The target is 6-carboxy-5,6,7,8-tetrahydropterin synthase from an unclassified member of the Planctomycetota.

Target sequence: MPEPIVEIAHSEEFSASHRLHDPALSDEENRALYGLCNNPNGHGHNYELEVFVRGPVPASGMVMNLTDLMRLMREELLPRLDHKHLNHDVPFLEGIIPTAENIALAIWKELEEPIASFGEARLSRIRLRESRGNWVEVQAGPSTPTA

Starting nanobody, numbered sequentially rather than by an antibody scheme: QVQLVESGGGLVQAGGSLRLSCAASGRTSYLSIRGWFRQAPGKEREIVGAIHRYAGNTYYADSVRGRVTISRDYAQNTVYLQMNSLKPEDTAVYYCAAARSRNAGRYDFSGPDTYWGQGTQVTVSS

Here is the predicted structure of the unmutated complex.
């Protein structure tokens, strides 16, 4: 029988502003494409970030210590995002149009190796909610076929 | 572009204390462990201690047992080596190292993803 998969999660909130703007497009094209999100003065969200970690349950009984996941998010990730302008103040987003999709993908890249450093646990999925009704979810891709 | 810069070295009297700092820059999030090493004249480089950046667990070599503490500052991407009750045999160049680990509690700095600082001199006079 396959072993049950155990997934743990931690959620944090951060506040940030951004602008959706593509420098390769004209101002008219940007306004047509991004609408109100192209406002040159930007706009902001209270984001909710959920991070999901999956792995085996070892002798300790923990996929990953949730206190460690909380510290990683609060001490290594959130200070680089919270109360920031995502277009200007976040080096790991430089050159990236800060859509919710792109922000979540960039956060994935920032968290994947740190999470893996604790052992066998792996980042499983990220959910980034930008408003009550709008969120994106990034999931681990399918397994790479062996040669 | 990973750089490690040590500071805080110098001359100190036996029995004294010294705090070394290692500031890291560049893309360092995958470098989950930090280590302090030293090399005395005519000797091979040896580990002093190490810390897992995210879990906070530490390792200390027997030669410094009870006299050193490694700590970290997440916001400044900096690790510290606090050395107390210094002895003349602690005289060495001290190096900071950073490496990837995928095994909790393992402090292996011999892999291809290992980075080293330039070193800082610590001299303990009698």
């Amino acid at each position: 029988m396959p072993e049950p998969i155990v997934e743990i999660a931690h959620s944090e909130e951060f506040s940030a502003s951004h602008r959706l703007h593509d420098p390769a497009l004209s101002d008219e094209e940007n306004r047509a494409l991004y609408g109100l999100c192209n406002n040159p003065n930007g706009h902001g969200h209270n984001y909710e970030l959920e991070v999901f970690v999956r792995g085996p349950v070892p002798a300790s009984g923990m996929v990953m210590n949730l206190t460690d996941l909380m510290r990683l998010m609060r001490e290594e990730l959130l200070p680089r995002l919270d109360h920031k302008h995502l277009n200007h103040d976040v080096p790991f987003l430089e050159g990236i149009i800060p859509t919710a999709e792109n922000i979540a993908l960039a956060i994935w890249k920032e968290l994947e190796e740190p999470i893996a450093s604790f052992g066998e646990a792996r980042l499983s999925r990220i959910r980034l909610r930008e408003s009550r009704g709008n969120w994106v979810e990034v999931q681990a891709g399918p397994s790479t076929p062996t040669a | 572009q990973v750089q490690l810069v040590e500071s805080g070295g110098g001359l100190v009297q036996a029995g004294g204390s010294l705090r070394l700092s290692c500031a890291a820059s560049g893309r360092t999030s995958y470098l989950s462990i930090r280590g302090w090493f030293r090399q005395a004249p005519g000797k091979e480089r040896e580990i002093v201690g190490a810390i897992h950046r995210y879990a906070g667990n530490t390792y200390y070599a027997d030669s410094v047992r009870g006299r050193v503490t490694i700590s970290r500052d997440y916001a400044q991407n900096t690790v510290y080596l606090q050395m107390n009750s210094l002895k003349p045999e602690d005289t060495a160049v001290y190096y900071c190292a950073a490496a990837r680990s995928r095994n909790a509690g393992r402090y292996d700095f011999s892999g291809p993803d290992t980075y080293w600082g330039q070193g800082t001199q610590v001299t303990v006079s009698s």

All structures here, and the effect of every substitution, are computed predictions rather than measurements.

## Design 1: Y54F and R100G

The binder's Y54, in CDR2, rests against target L72, P114 and F118, while R100, in CDR3, forms a salt bridge with target E113. With Y54F and R100G, predicted binding goes down sharply.

The binder can no longer be placed reliably. Losing the salt bridge is a plausible cause, but the missing tyrosine hydroxyl could also matter. The starting nanobody remains the parent sequence, on which new substitutions are made.

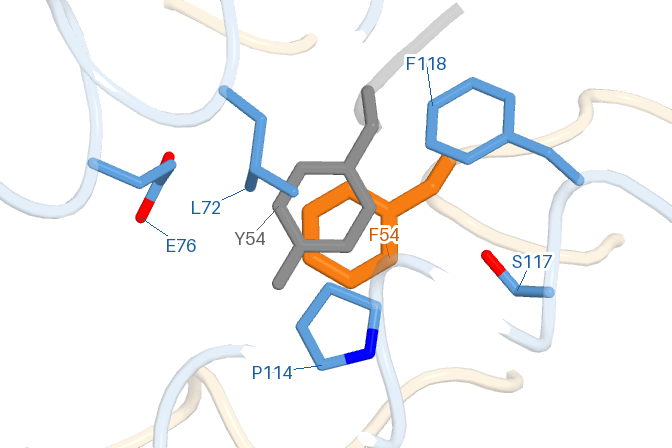
Y54F beside target L72, P114 and F118, with the old side chain gray, the new one orange and target residues blue. Here and below, any dashes link polar atoms that lie close in one sampled model; the description keeps to bonds found in a majority of the models.

## Design 2: S29G and R53M

S29, in CDR1, grazes target E110 and P114, and R53, in CDR2, has no stable partner. After S29G and R53M, the binder ends up with far worse predicted binding.

Its position is uncertain, and both substitutions are dropped. Glycine may loosen CDR1, although its effect cannot be separated from the methionine's.

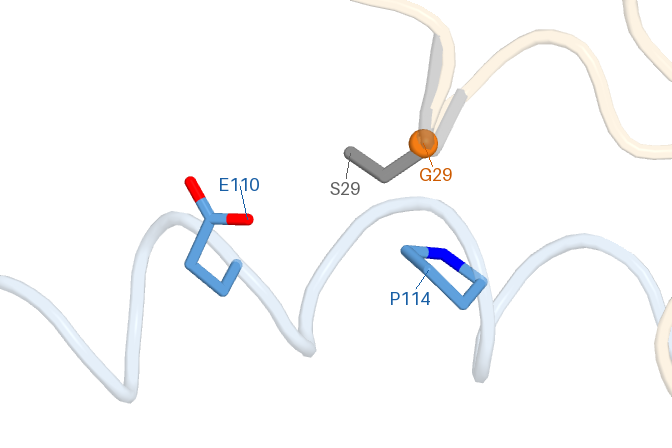
S29G, overlaid on the parent's pose, near target E110 and P114.

## Design 3: S101A

S101, in CDR3, only brushes target S117. In the S101A variant, modelled recognition of the target is much poorer.

No dependable binding mode emerges, so serine stays. Such a faint contact does not explain the loss; perhaps the hydroxyl helps shape the loop.

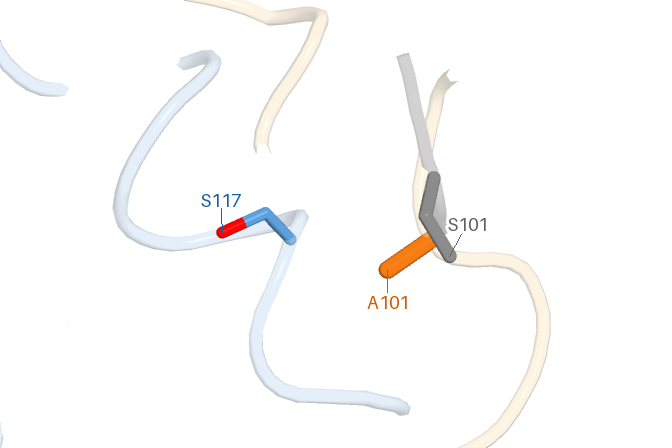
S101A beside target S117.

## Design 4: S29R

S29R puts a long, positive side chain where serine lightly meets target E110 and P114. Predicted binding goes down.

The modelled complex is too uncertain to assign contacts, and S29 is kept. A nearby glutamate does not guarantee a useful salt bridge, and arginine may simply be too long here.

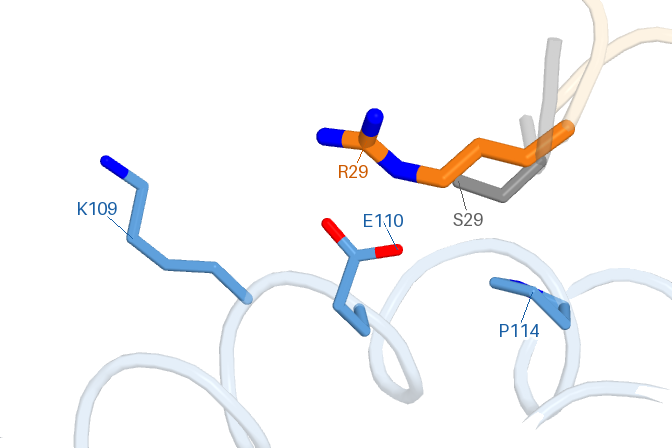
S29R near target K109, E110 and P114.

## Design 5: S101T and R102I

In CDR3, S101 skims target S117, while R102 forms a salt bridge with target E113 and lies near the like-charged target R122. With S101T and R102I, the binder is expected to bind far worse.

It finds no clear placement, and the parent sequence stands. Isoleucine removes possible repulsion but also the salt bridge, which may matter more. Branched threonine could disturb the loop as well.

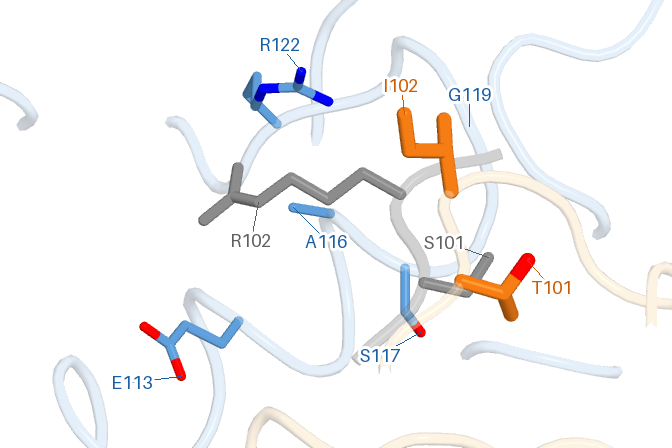
S101T and R102I near target E113, S117 and R122.

## Design 6: A55M

A55, in CDR2, sits against target F118. In the A55M variant, predicted recognition is poorer.

Methionine still contacts F118, so a larger hydrophobic group is not automatically a gain. The space beside that ring probably suits the compact alanine, which is retained.

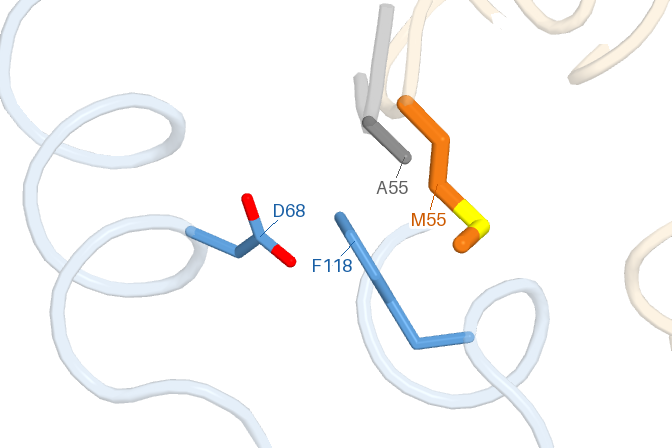
A55M near target D68 and F118.

## Design 7: A104T and R106N

In CDR3, A104 touches target F118, while R106 makes no lasting contact. With A104T and R106N, predicted binding goes up, and both enter the parent sequence.

T104 still meets F118, and N106 also lacks a steady partner. Threonine may fit the ring more snugly, but an indirect benefit from replacing arginine is possible too.

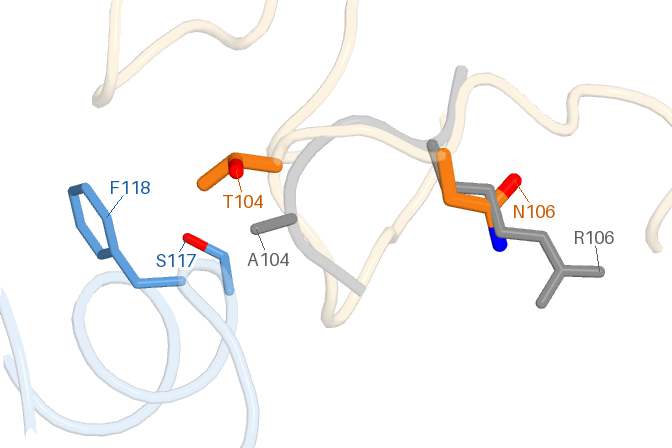
A104T and R106N, shown with target S117 and F118.

## Design 8: S29N

In the new parent sequence, S29 makes only glancing contact with target E113 and P114. After S29N, the binder ends up with better predicted binding, and the substitution is carried forward.

N29 hydrogen-bonds to the backbone of target K109 and E110 and leans on P114. Its amide seems to have the reach and donor groups to engage this helix.

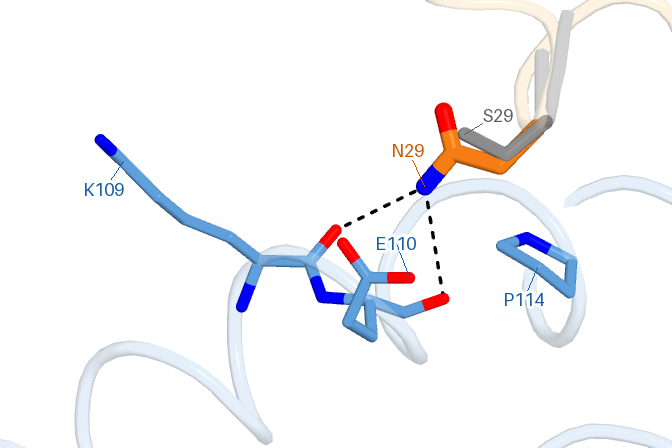
S29N beside target K109, E110 and P114.

## Design 9: A55V and R102K

A55 contacts target F118. R102, still near target R122, pairs with target E113, lies against A116 and shares a backbone hydrogen bond with G119. In the A55V and R102K variant, computed recognition is much poorer.

The binder's placement becomes unreliable, and neither substitution is kept. Lysine preserves the charge but lacks arginine's broad hydrogen-bonding group, while valine may crowd F118. Either could be responsible.

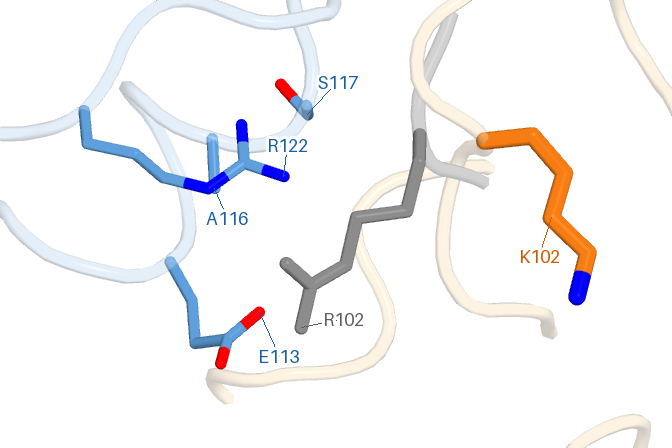
R102K near target E113, A116 and R122.

## Design 10: S32H and R100E

S32, in CDR1, just reaches target S117, and R100 pairs with target E113. With S32H and R100E, predicted binding drops steeply.

No trustworthy complex results, so the parent sequence is unchanged. Glutamate would probably repel E113, though the bulkier histidine may contribute.

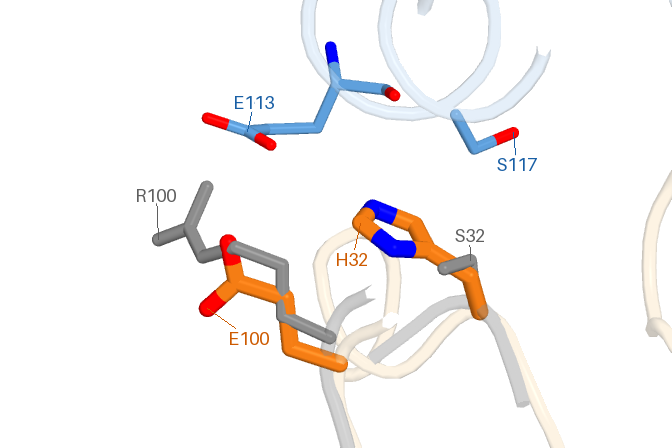
S32H and R100E near target E113 and S117.

## Design 11: N57T

N57, in CDR2, has no consistent contact with the target. With N57T, the binder is predicted to bind about as well as before.

T57 is likewise unengaged, suggesting a tolerant position. The binder's H52 gains packing against target S117 without evident benefit, and N57 stays.

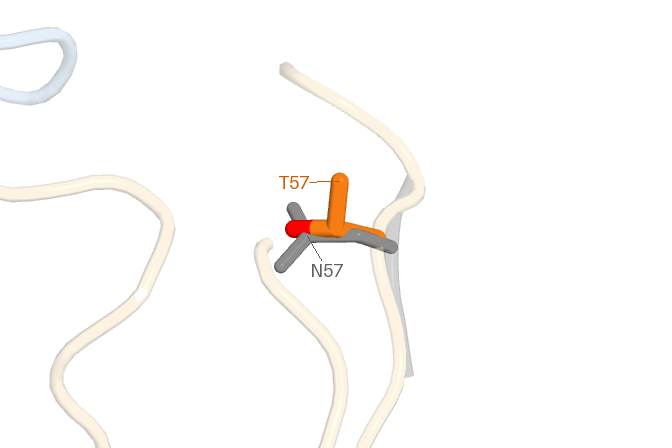
N57T, with no target residue close enough to be drawn.

## Design 12: R53W

R53, in CDR2, now grazes target E76. In the R53W variant, predicted recognition is better, and tryptophan joins the parent sequence.

W53 has no stable target contact, and the binder's framework residue Y74 loses a hydrogen bond to target E75. The contacts do not explain this gain.

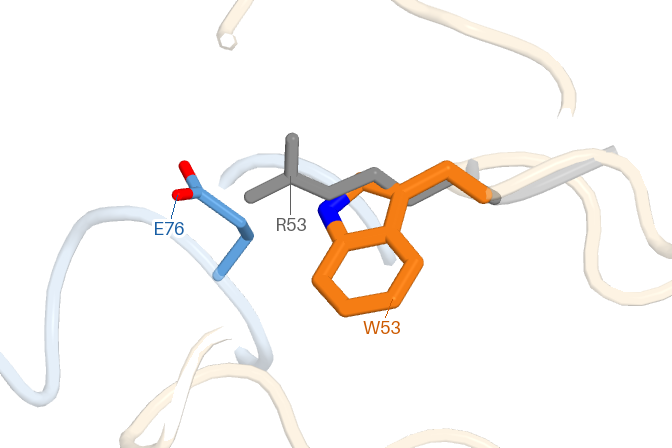
R53W near target E76.

## Design 13: N29D

N29 hydrogen-bonds to the backbone of target K109 and E110 and rests on P114. With N29D, modelled binding falls a long way.

The binder has no well-defined position, so asparagine is retained. Aspartate is similar in shape, but its charged side chain cannot donate hydrogen bonds, and target E110 and E113 probably repel it.

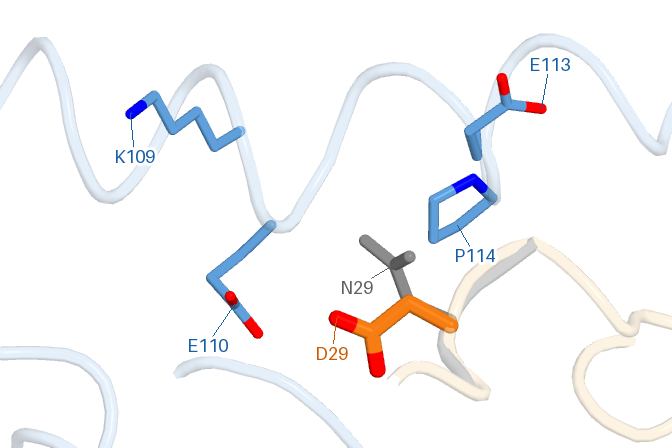
N29D, overlaid on the parent's pose, near target K109, E110, E113 and P114.

## Design 14: Y54F and T104M

Y54 lies against target L72, E76, P114 and F118, and T104 also touches F118. After Y54F and T104M, the binder ends up with far weaker predicted binding.

New contacts cannot be read reliably, and both substitutions are discarded. The hydroxyl may matter, or methionine may be too large. Y54F again comes with a partner, so its own cost is unknown.

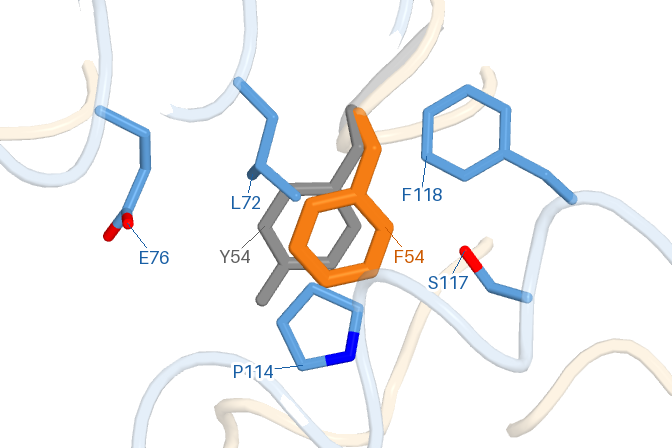
Y54F, overlaid on the parent's pose, among target L72, E76, P114 and F118.

## Design 15: Y54M

Y54M alone replaces the ring that contacts target L72, E76, P114 and F118. Predicted recognition is much poorer in this variant.

No convincing arrangement appears, and tyrosine stays. A flexible chain probably cannot cover this patch as the broad, hydroxyl-bearing ring does.

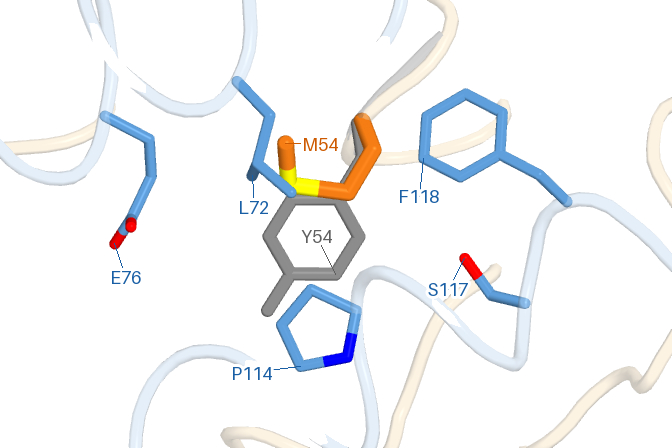
Y54M, overlaid on the parent's pose, among target L72, E76, P114 and F118.

## Design 16: T104S

T104S removes a methyl group from a CDR3 residue that rests on target F118. Predicted binding goes down.

Serine still touches F118 but presumably covers less of it, so threonine is kept. This supports a role for the methyl group without settling what R106N contributes.

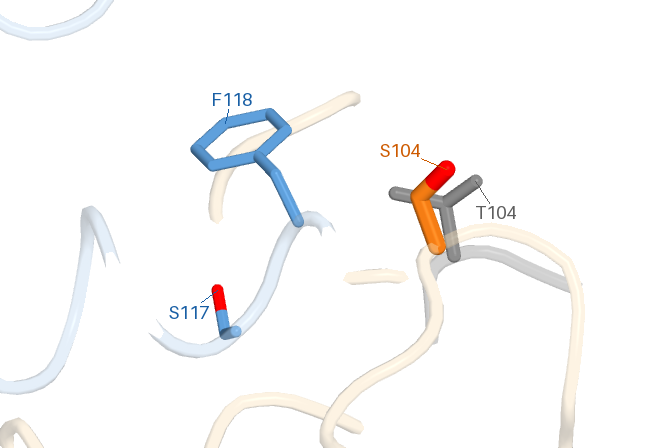
T104S beside target S117 and F118.

## What the target wants

The best design carries S29N, R53W, A104T and R106N. Its interface is modelled with confidence, and it is predicted to bind far better than the starting nanobody.

Final sequence: QVQLVESGGGLVQAGGSLRLSCAASGRTNYLSIRGWFRQAPGKEREIVGAIHWYAGNTYYADSVRGRVTISRDYAQNTVYLQMNSLKPEDTAVYYCAAARSRNTGNYDFSGPDTYWGQGTQVTVSS

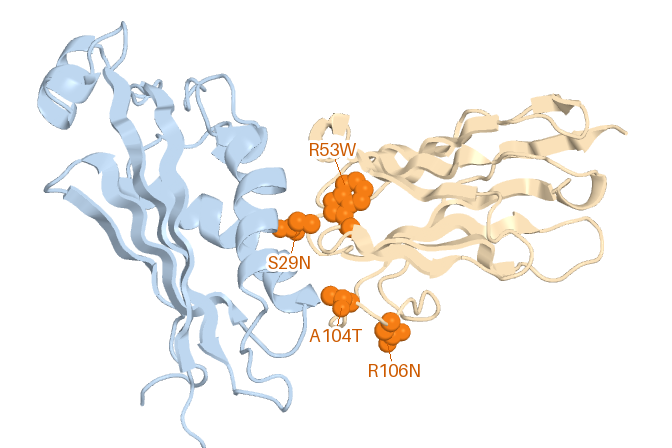
The final complex, with the target pale blue, the binder pale orange and side chains that differ from the start as orange spheres.

The predictions favor positive and neutral polar groups facing the target helix that bears E110 and E113. Binder R100 and R102 form salt bridges with E113, and Y30 lies against it. Binder R27, never varied, pairs with E110 in the final model. At binder position 29, asparagine is preferred, apparently for its hydrogen bonds to the helix backbone. Binder H52 and the backbone of N103 add hydrogen bonds to target S117.

Around target L72, P114 and F118, the predictions favor tyrosine at binder position 54, a small residue at 55 and threonine at 104, with Y74 resting on nearby target E75 and E76. They also favor binder W53 and S101, for reasons the contacts leave open.

Single substitutions argue against arginine or aspartate at 29, methionine at 54 or 55, alanine at 101 and serine at 104. Replacing R100 or R102 also looks unfavorable, although that evidence comes only from paired substitutions.